Mutations in a minibinder against D,D-heptose 1,7-bisphosphate phosphatase

The target was D,D-heptose 1,7-bisphosphate phosphatase from Lentisphaerota.

Target sequence: MRNSGKQPAAFLDRDGTIIKAVPYIKDPSLVEVPAAVLSGLQQLRAAGFLLILISNQSGIARGYFTEQEMLAVHRRMCELLAEGGITLDGYYYCPHAVTPGSCNCRKPLTGMLEKACRDFAIDRQHSAMFGDSDCDMQLAANFNIPGLLLFDERNAANPQLATQVCRDFQEAAEWLLQYAGRWP

Starting binder, the first template: QIEISLYRLDDNSWLFRLREGDQVLSIIMTRKDEGDGYLYRIRIRRYDLDDPQVPQFEAEAYVYVPKPQ

Structure prediction before any mutation:
Amino acid sequence: MRNSGKQPAAFLDRDGTIIKAVPYIKDPSLVEVPAAVLSGLQQLRAAGFLLILISNQSGIARGYFTEQEMLAVHRRMCELLAEGGITLDGYYYCPHAVTPGSCNCRKPLTGMLEKACRDFAIDRQHSAMFGDSDCDMQLAANFNIPGLLLFDERNAANPQLATQVCRDFQEAAEWLLQYAGRWP
Amino acid sequence: QIEISLYRLDDNSWLFRLREGDQVLSIIMTRKDEGDGYLYRIRIRRYDLDDPQVPQFEAEAYVYVPKPQ
């Protein structure tokens, strides 16, 4: 039996998770959404998951790109997702510098997830965090939800921090469907 | 404190990871069966966890190892 009135969430990192990783991407023409990502998102949507993007964007504070450039990349990503029938339910980002104590939202701090849970009726027990970095997996641990690691050799995130290490997004999505008891 | 990890990613890939604070050194070794031997690709990266998108150092090498006769 599904939780009444609440929906499970797929909390999603952007870079290396939804779009192909490009260091400090600011050119919308470089945005790529892999087929496995679209396929996995379609499965999660059909199963009633909220799709919520959770992204560290310290490139703004570092001066590598402006907020307008970040939003242009985001719009292009949303266009590509829409071509696959996917609309994100929420978008949360942390634009702050890496300085300790400067905010409550930079992953692995839980502020963005906490805000999402205030904004949506989220079934946390059947929700998970998707990411490719230590901070994504530590965020999941800090929030007491599964961390699904999309392992990328460039980040070489610590697999021992993950609940599950996955080859691609579709494998992670299928794991979550089983975990939440929503496998069709 | 220094964290050292060895993790087998799959039958043909290994991760060696050393972390001290926010500095990570990773060595990923992947092998491919070439019939008469194995071709190993060794990729070494050093990066800051606070800025993982831009490595401080990156190198790659290949080593061919014949199978025992």

Nothing here was measured; all structures and effects on binding were predicted.

Trial 1. Phenylalanine in place of Gln53 and leucine in place of Val54 made the binder no better or worse in predicted binding. In this loop, Gln53 had hydrogen-bonded to the backbone of target Tyr24. Phe53 gave up that bond but reached target Ala21, Asp152, Arg154 and Asn155, while Leu54 settled more fully against target Pro23 and Tyr24. The extra packing may only have offset the lost bond, and the template stayed.

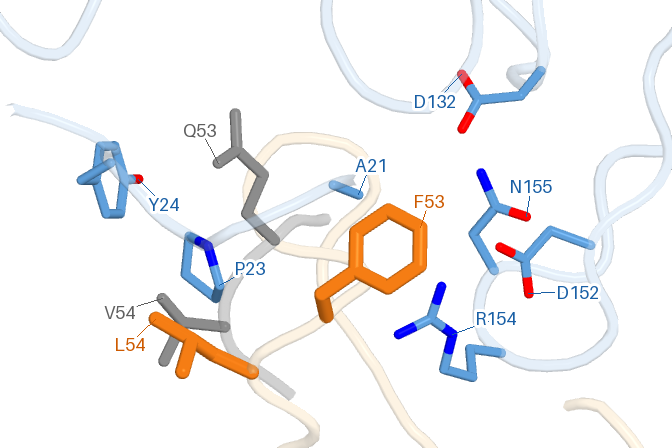
Phenylalanine in place of Gln53 and leucine in place of Val54 near target Pro23, Tyr24 and Arg154, with old side chains gray, new ones orange and target residues blue. Dashes in these pictures mark polar contacts in a single prediction; only those that persist from model to model count as bonds in the text.

Trial 2. Binding was modelled for asparagine in place of Ile28 and tyrosine in place of Arg45, which hurt it greatly. On the third strand, Ile28 had lain against target Phe151 and Glu153; on the fourth, Arg45 had hydrogen-bonded to the backbone of target Arg154. The variant could not be placed reliably, so the damage could not be traced to either mutation. Both were dropped.

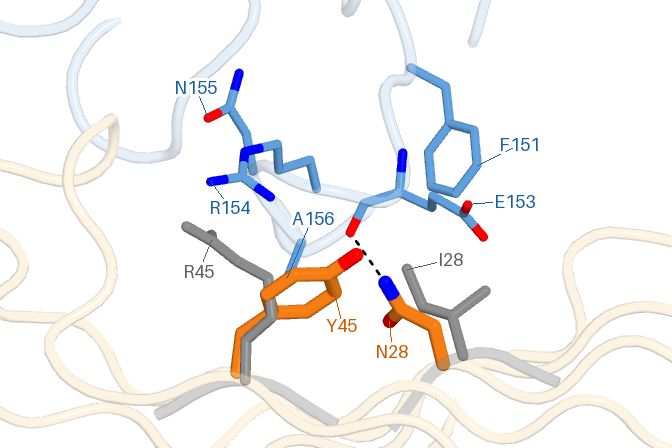
Asparagine in place of Ile28 and tyrosine in place of Arg45, near target Phe151, Glu153 and Arg154.

Trial 3. Glutamine in place of Tyr7, glutamine in place of Arg19 and threonine in place of Ile44 weakened predicted binding. Tyr7 had rested on target Pro159, Arg19 had formed a salt bridge with target Asp134, and Ile44 had made no lasting contact. No dependable pose emerged, but losing the positive charge beside Asp134 was a plausible cause. The template was retained.

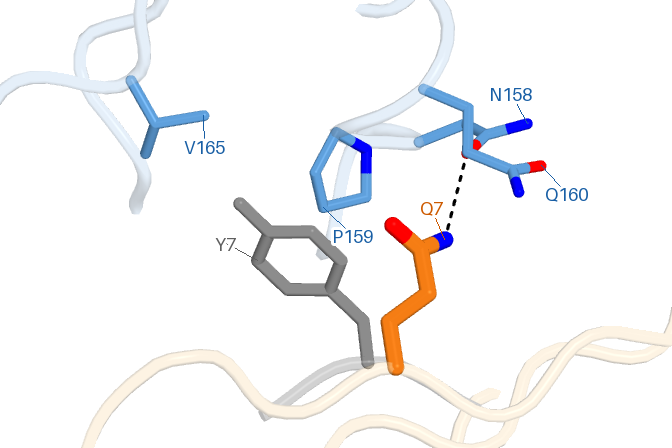
Glutamine in place of Tyr7, near target Asn158, Pro159 and Gln160.

Trial 4. With methionine in place of Leu9, isoleucine in place of Leu49 and arginine in place of Asp51, the binder was expected to bind far worse. The leucines had touched target Phe151 and Asp134, respectively, while Asp51 had hydrogen-bonded to target Tyr24 and paired with target Arg62. The new pose was uncertain, although a positive charge facing Arg62 seemed more disruptive than either conservative swap. None was kept.

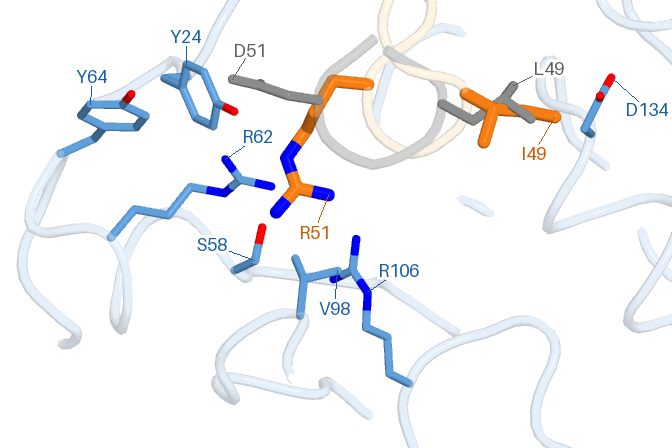
Arginine in place of Asp51 and isoleucine in place of Leu49, overlaid on the template's pose near target Tyr24, Arg62 and Asp134.

Trial 5. Binding was computed for phenylalanine in place of Asp10 and glutamate in place of Pro52, which helped it. Asp10 had made no regular contact from its loop, whereas Phe10 lay across target Val165, Cys166 and Arg167, probably covering nonpolar surface that suited an aromatic ring. Pro52 had only grazed target Asn155, while Glu52 hydrogen-bonded to target Ser133. Binder Asp11 also gained a salt bridge with Arg167. This variant became the template.

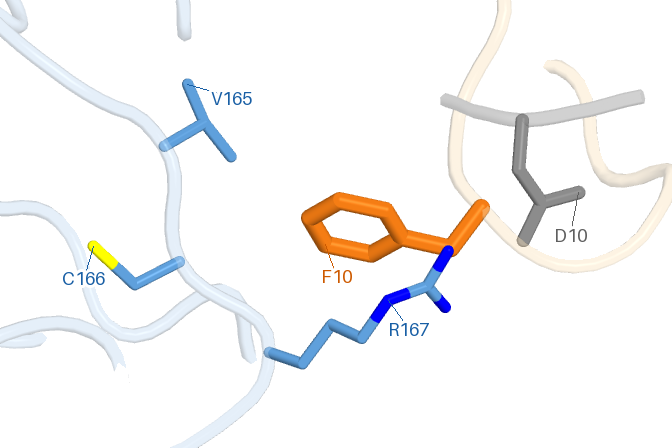
Phenylalanine in place of Asp10, beside target Val165, Cys166 and Arg167.

Trial 6. Aspartate in place of Arg43 and asparagine in place of Asp51 reduced predicted binding. Asn51 preserved the hydrogen bond and packing with target Tyr24. Asp43, however, lost the salt bridge to target Glu153, and binder Arg41 lost its own bridge to that residue. An acid on the strand facing this glutamate was the likelier culprit, though it was not tested alone. The template stood.

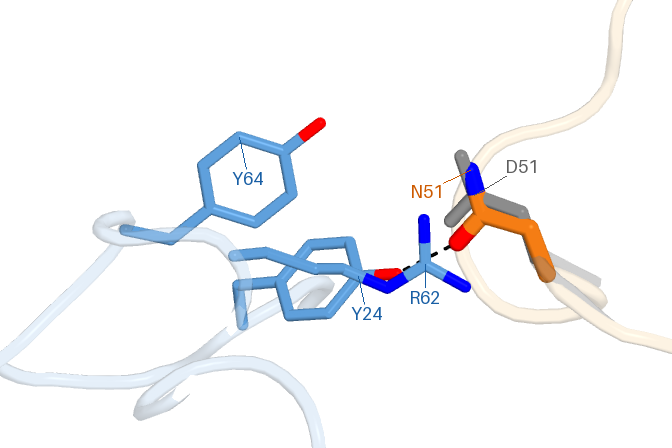
Asparagine in place of Asp51, near target Tyr24, Arg62 and Tyr64.

Trial 7. Leucine in place of Ser13 and threonine in place of Ile28 made the binder better in predicted binding. Ser13, on the second strand, had been out of steady contact, but Leu13 reached the ring of target Phe151. Thr28 gave up isoleucine's contact with that ring and hydrogen-bonded to target Glu153. Each side chain thus seemed matched to its partner, nonpolar to ring and hydroxyl to acid. Although binder Asp11 lost its bridge to target Arg167, both mutations entered the template.

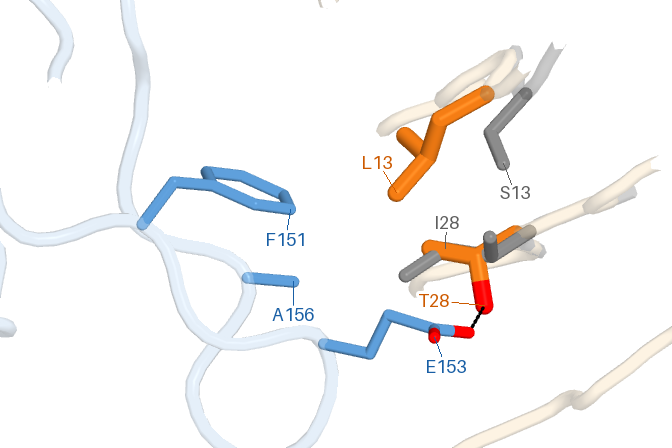
Threonine in place of Ile28 and leucine in place of Ser13, near target Phe151 and Glu153.

Trial 8. Binding was modelled for glutamine in place of Arg45, valine in place of Tyr47 and isoleucine in place of Val54, which hurt it. Gln45 bonded to the backbone of target Glu153 instead of Arg154, and Ile54 added contact with target Pro23. Tyr47 had hydrogen-bonded to the backbone of target Asn155 and Ala156, which the short, nonpolar valine could not do. That loss probably mattered, as perhaps did the lost bond between binder Asp50 and target Arg62. The mutations were discarded.

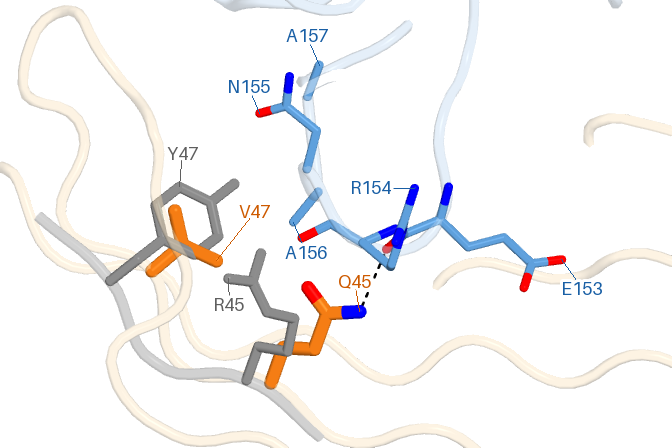
Glutamine in place of Arg45 and valine in place of Tyr47, beside target Glu153, Arg154, Asn155 and Ala156.

Trial 9. Tyrosine in place of Arg43, histidine in place of Arg45 and glycine in place of Glu52 left predicted binding about as it was. Tyr43 traded the salt bridge with target Glu153 for packing against Glu153 and Arg154, and His45 kept the bond to the Arg154 backbone. Gly52 lost the bond to target Ser133, and binder Arg19 lost its bridge to target Asp134. These contacts were apparently dispensable in this combination. The template was unchanged.

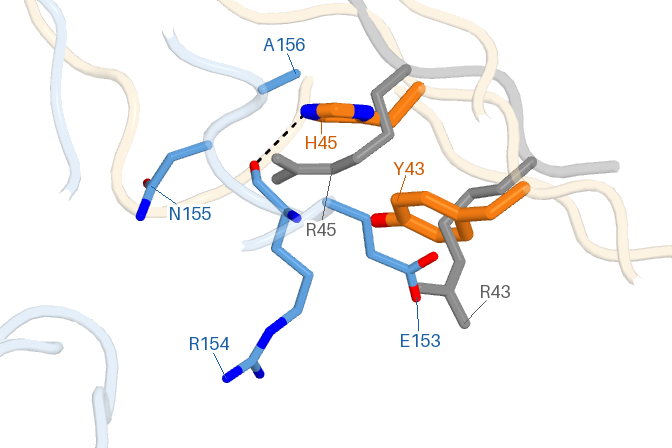
Histidine in place of Arg45 and tyrosine in place of Arg43, near target Glu153 and Arg154.

Trial 10. With alanine in place of both Ser26 and Val54, the binder was expected to bind much as before. Position 26, on the third strand, only brushed target Ala156 with either side chain. Ala54 lost valine's contact with target Tyr24, suggesting that this packing contributed little. Neither mutation was carried forward.

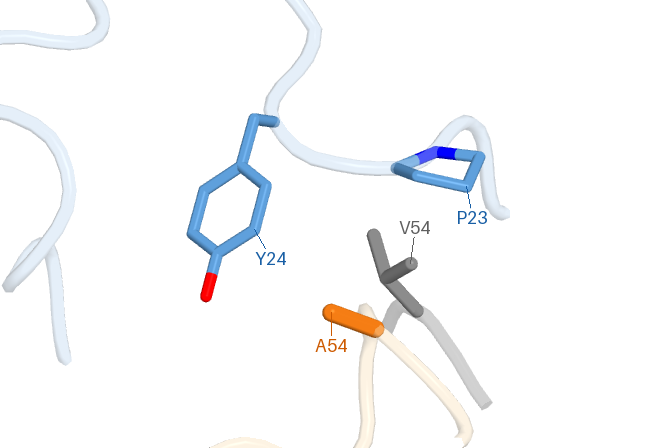
Alanine in place of Val54, near target Pro23 and Tyr24.

Trial 11. Binding was computed for threonine in place of Arg17, phenylalanine in place of Tyr47 and tryptophan in place of Glu52, which hurt it severely. Arg17 had linked target Asp134, through a salt bridge, with the backbone of target Ala156. No trustworthy pose was found, but threonine lacked the reach and charge for that role, and phenylalanine lacked the hydroxyl that could bond to the target's backbone. Glu52, which had bonded to target Ser133, also gave way to a bulky ring. The template stayed.

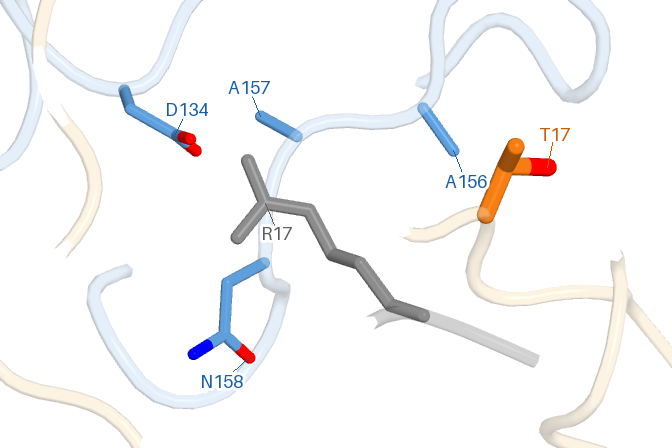
Threonine in place of Arg17, near target Asp134, Ala156 and Asn158.

Trial 12. Glutamate in place of both Phe10 and Leu13, with phenylalanine in place of Leu15, sharply weakened predicted binding. All three original residues had touched target Phe151, and Leu15 had also met target Pro159. The variant's position was unresolved. Charges in this nonpolar cluster, close to target Glu153, were probably unfavorable, and the larger Phe15 may have crowded it. All were dropped.

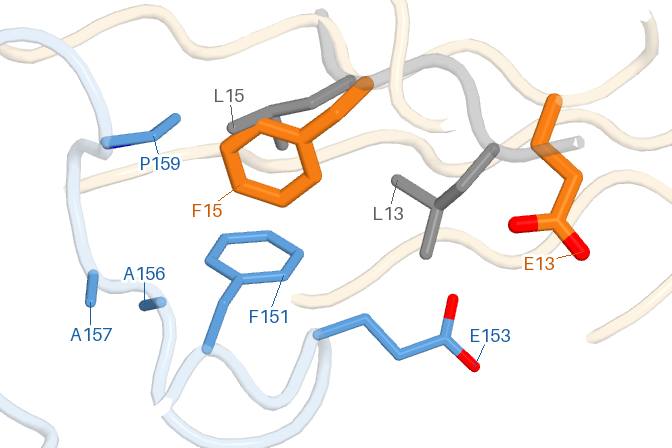
Phenylalanine in place of Leu15 and glutamate in place of Leu13, near target Phe151, Glu153 and Pro159.

Trial 13. Aspartate in place of Phe10 and arginine in place of Lys32 made the binder worse in predicted binding. Restoring the aspartate removed the contacts with target Phe151, Val165, Cys166 and Arg167, and binder Tyr7 lost its bonds to target Asn158 and Gln160. Since neither residue at position 32 held any contact with the target, the result pointed to the value of the ring, in agreement with trial 5. Phe10 remained in the template.

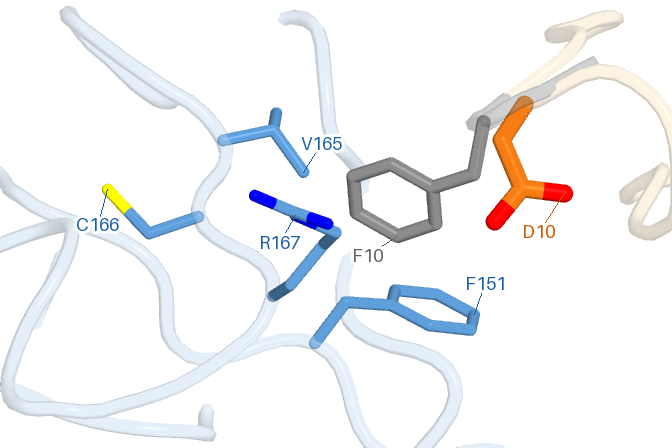
Aspartate in place of Phe10, near target Phe151, Val165, Cys166 and Arg167.

Trial 14. Binding was modelled for valine in place of Ser5, glutamine in place of Tyr7 and glycine in place of Gln53, which helped it. On the first strand, Val5 made a new nonpolar contact with target Pro159. Gln7 kept touching that proline but lost tyrosine's bonds to target Asn158 and Gln160, and Gly53 let go of target Pro23 and Tyr24. Binder Glu3 and Glu52 came close to like charges at target Asp134 and Asp15. Valine may have helped, but the contacts did not fully explain the gain. This variant became the template.

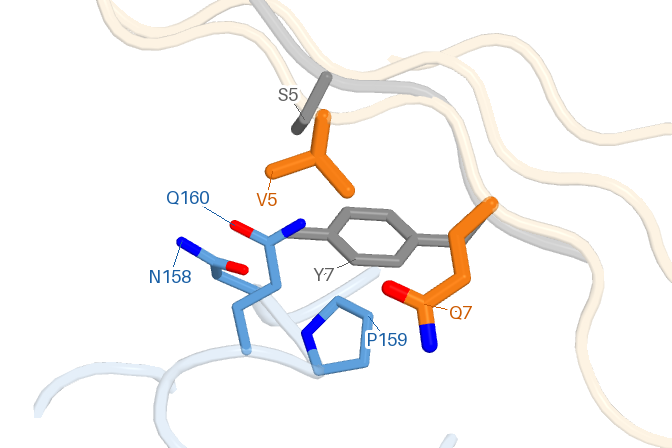
Glutamine in place of Tyr7 and valine in place of Ser5, near target Asn158, Pro159 and Gln160.

Trial 15. Aspartate in place of Thr30 and arginine in place of Tyr47 greatly weakened predicted binding. Thr30 had skimmed target Glu153 from the third strand, and Tyr47 had rested against target Asn155 and bonded to its backbone. The model gave no reliable placement. Repulsion from Glu153 and loss of the tyrosine's fit were both possible causes, and the template was retained.

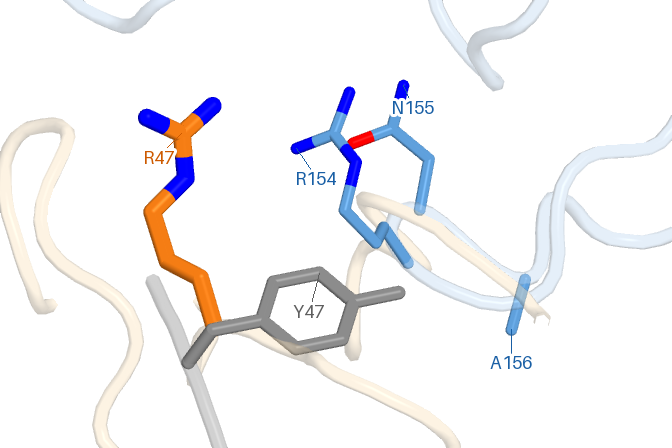
Arginine in place of Tyr47, overlaid on the template's pose near target Arg154, Asn155 and Ala156.

Trial 16. With aspartate in place of Asn12, glutamine in place of Arg45 and valine in place of Tyr47, the binder was expected to bind far worse. Asp12 gained a salt bridge with target Arg167, and Gln45 bonded to the backbone of target Glu153 and Arg154, but Val47 lost hold of target Asn155. As in trial 8, the missing tyrosine was the likeliest cause, though it was again changed together with Arg45. None was kept.

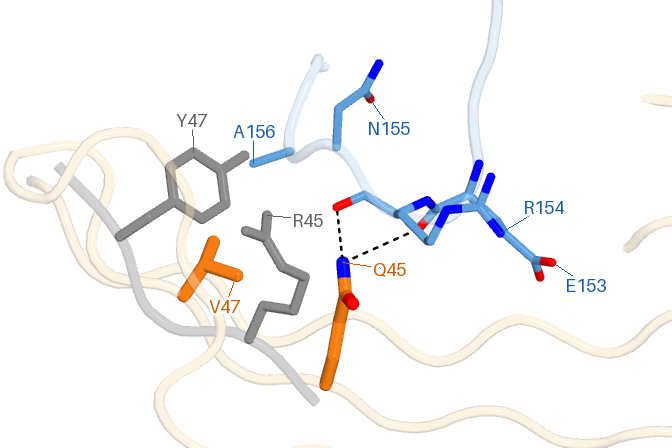
Glutamine in place of Arg45 and valine in place of Tyr47, near target Glu153, Arg154 and Asn155.

Trial 17. Binding was computed for arginine in place of Gln7 and tyrosine in place of Arg19, which hurt it greatly. Arg7 still lay against target Pro159, but Tyr19 scarcely reached target Asp134 and could not form a salt bridge. As in trial 3, this suggested a need for positive charge there, although the bridge itself had lapsed harmlessly in trial 9 with Arg19 still present. The template stayed.

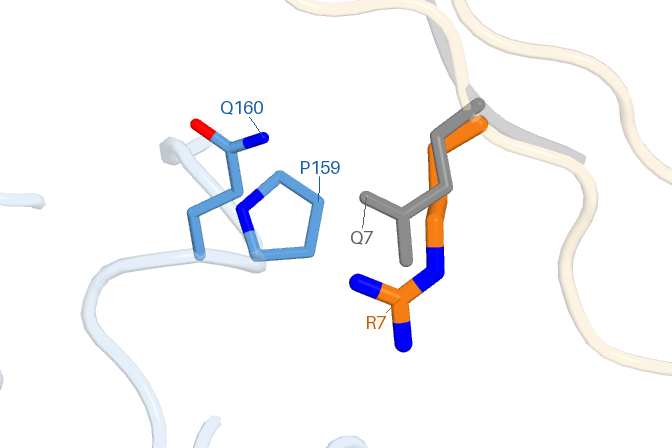
Arginine in place of Gln7, near target Pro159 and Gln160.

The best design came from trial 14 and combined Val5, Gln7, Phe10, Leu13, Thr28, Glu52 and Gly53. It was predicted to bind far better than the starting binder, with a confidently modelled interface.

Final sequence: QIEIVLQRLFDNLWLFRLREGDQVLSITMTRKDEGDGYLYRIRIRRYDLDDEGVPQFEAEAYVYVPKPQ

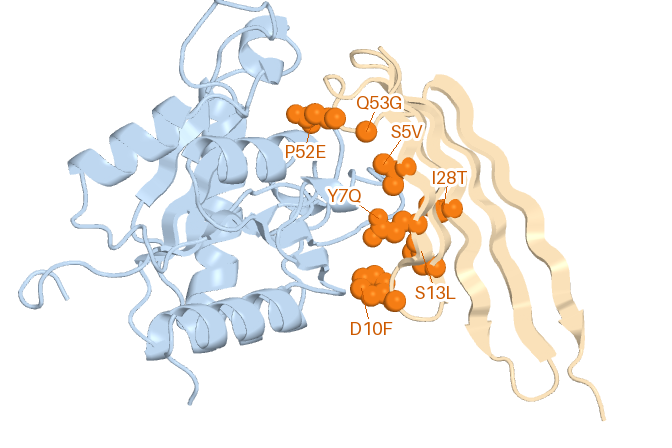
The whole final complex, with the target pale blue, the binder pale orange and side chains that differ from the start as orange spheres.

The predictions favored nonpolar cover for target Phe151 and Pro159, supplied by binder Val5, Leu9, Leu13 and Leu15, with an aromatic ring at binder position 10 extending to target Val165, Cys166 and Arg167. They also favored positive or hydrogen-bonding partners for the target's acids: binder Arg17 and Arg19 at Asp134, and binder Thr28, Arg41 and Arg43 at Glu153. The backbone of target Arg154 and Asn155 was best served by hydrogen-bond donors, arginine or histidine at binder position 45 and tyrosine at 47. Binder Asp51 suited target Tyr24 and Arg62, while binder positions 52 to 54 tolerated varied side chains.

The predictions disfavored acids in the nonpolar cluster or facing target Glu153, a positive charge facing target Arg62, and replacement of binder Arg17, Arg19 or Tyr47. Because every trial combined mutations, these preferences remained inferences about the individual positions.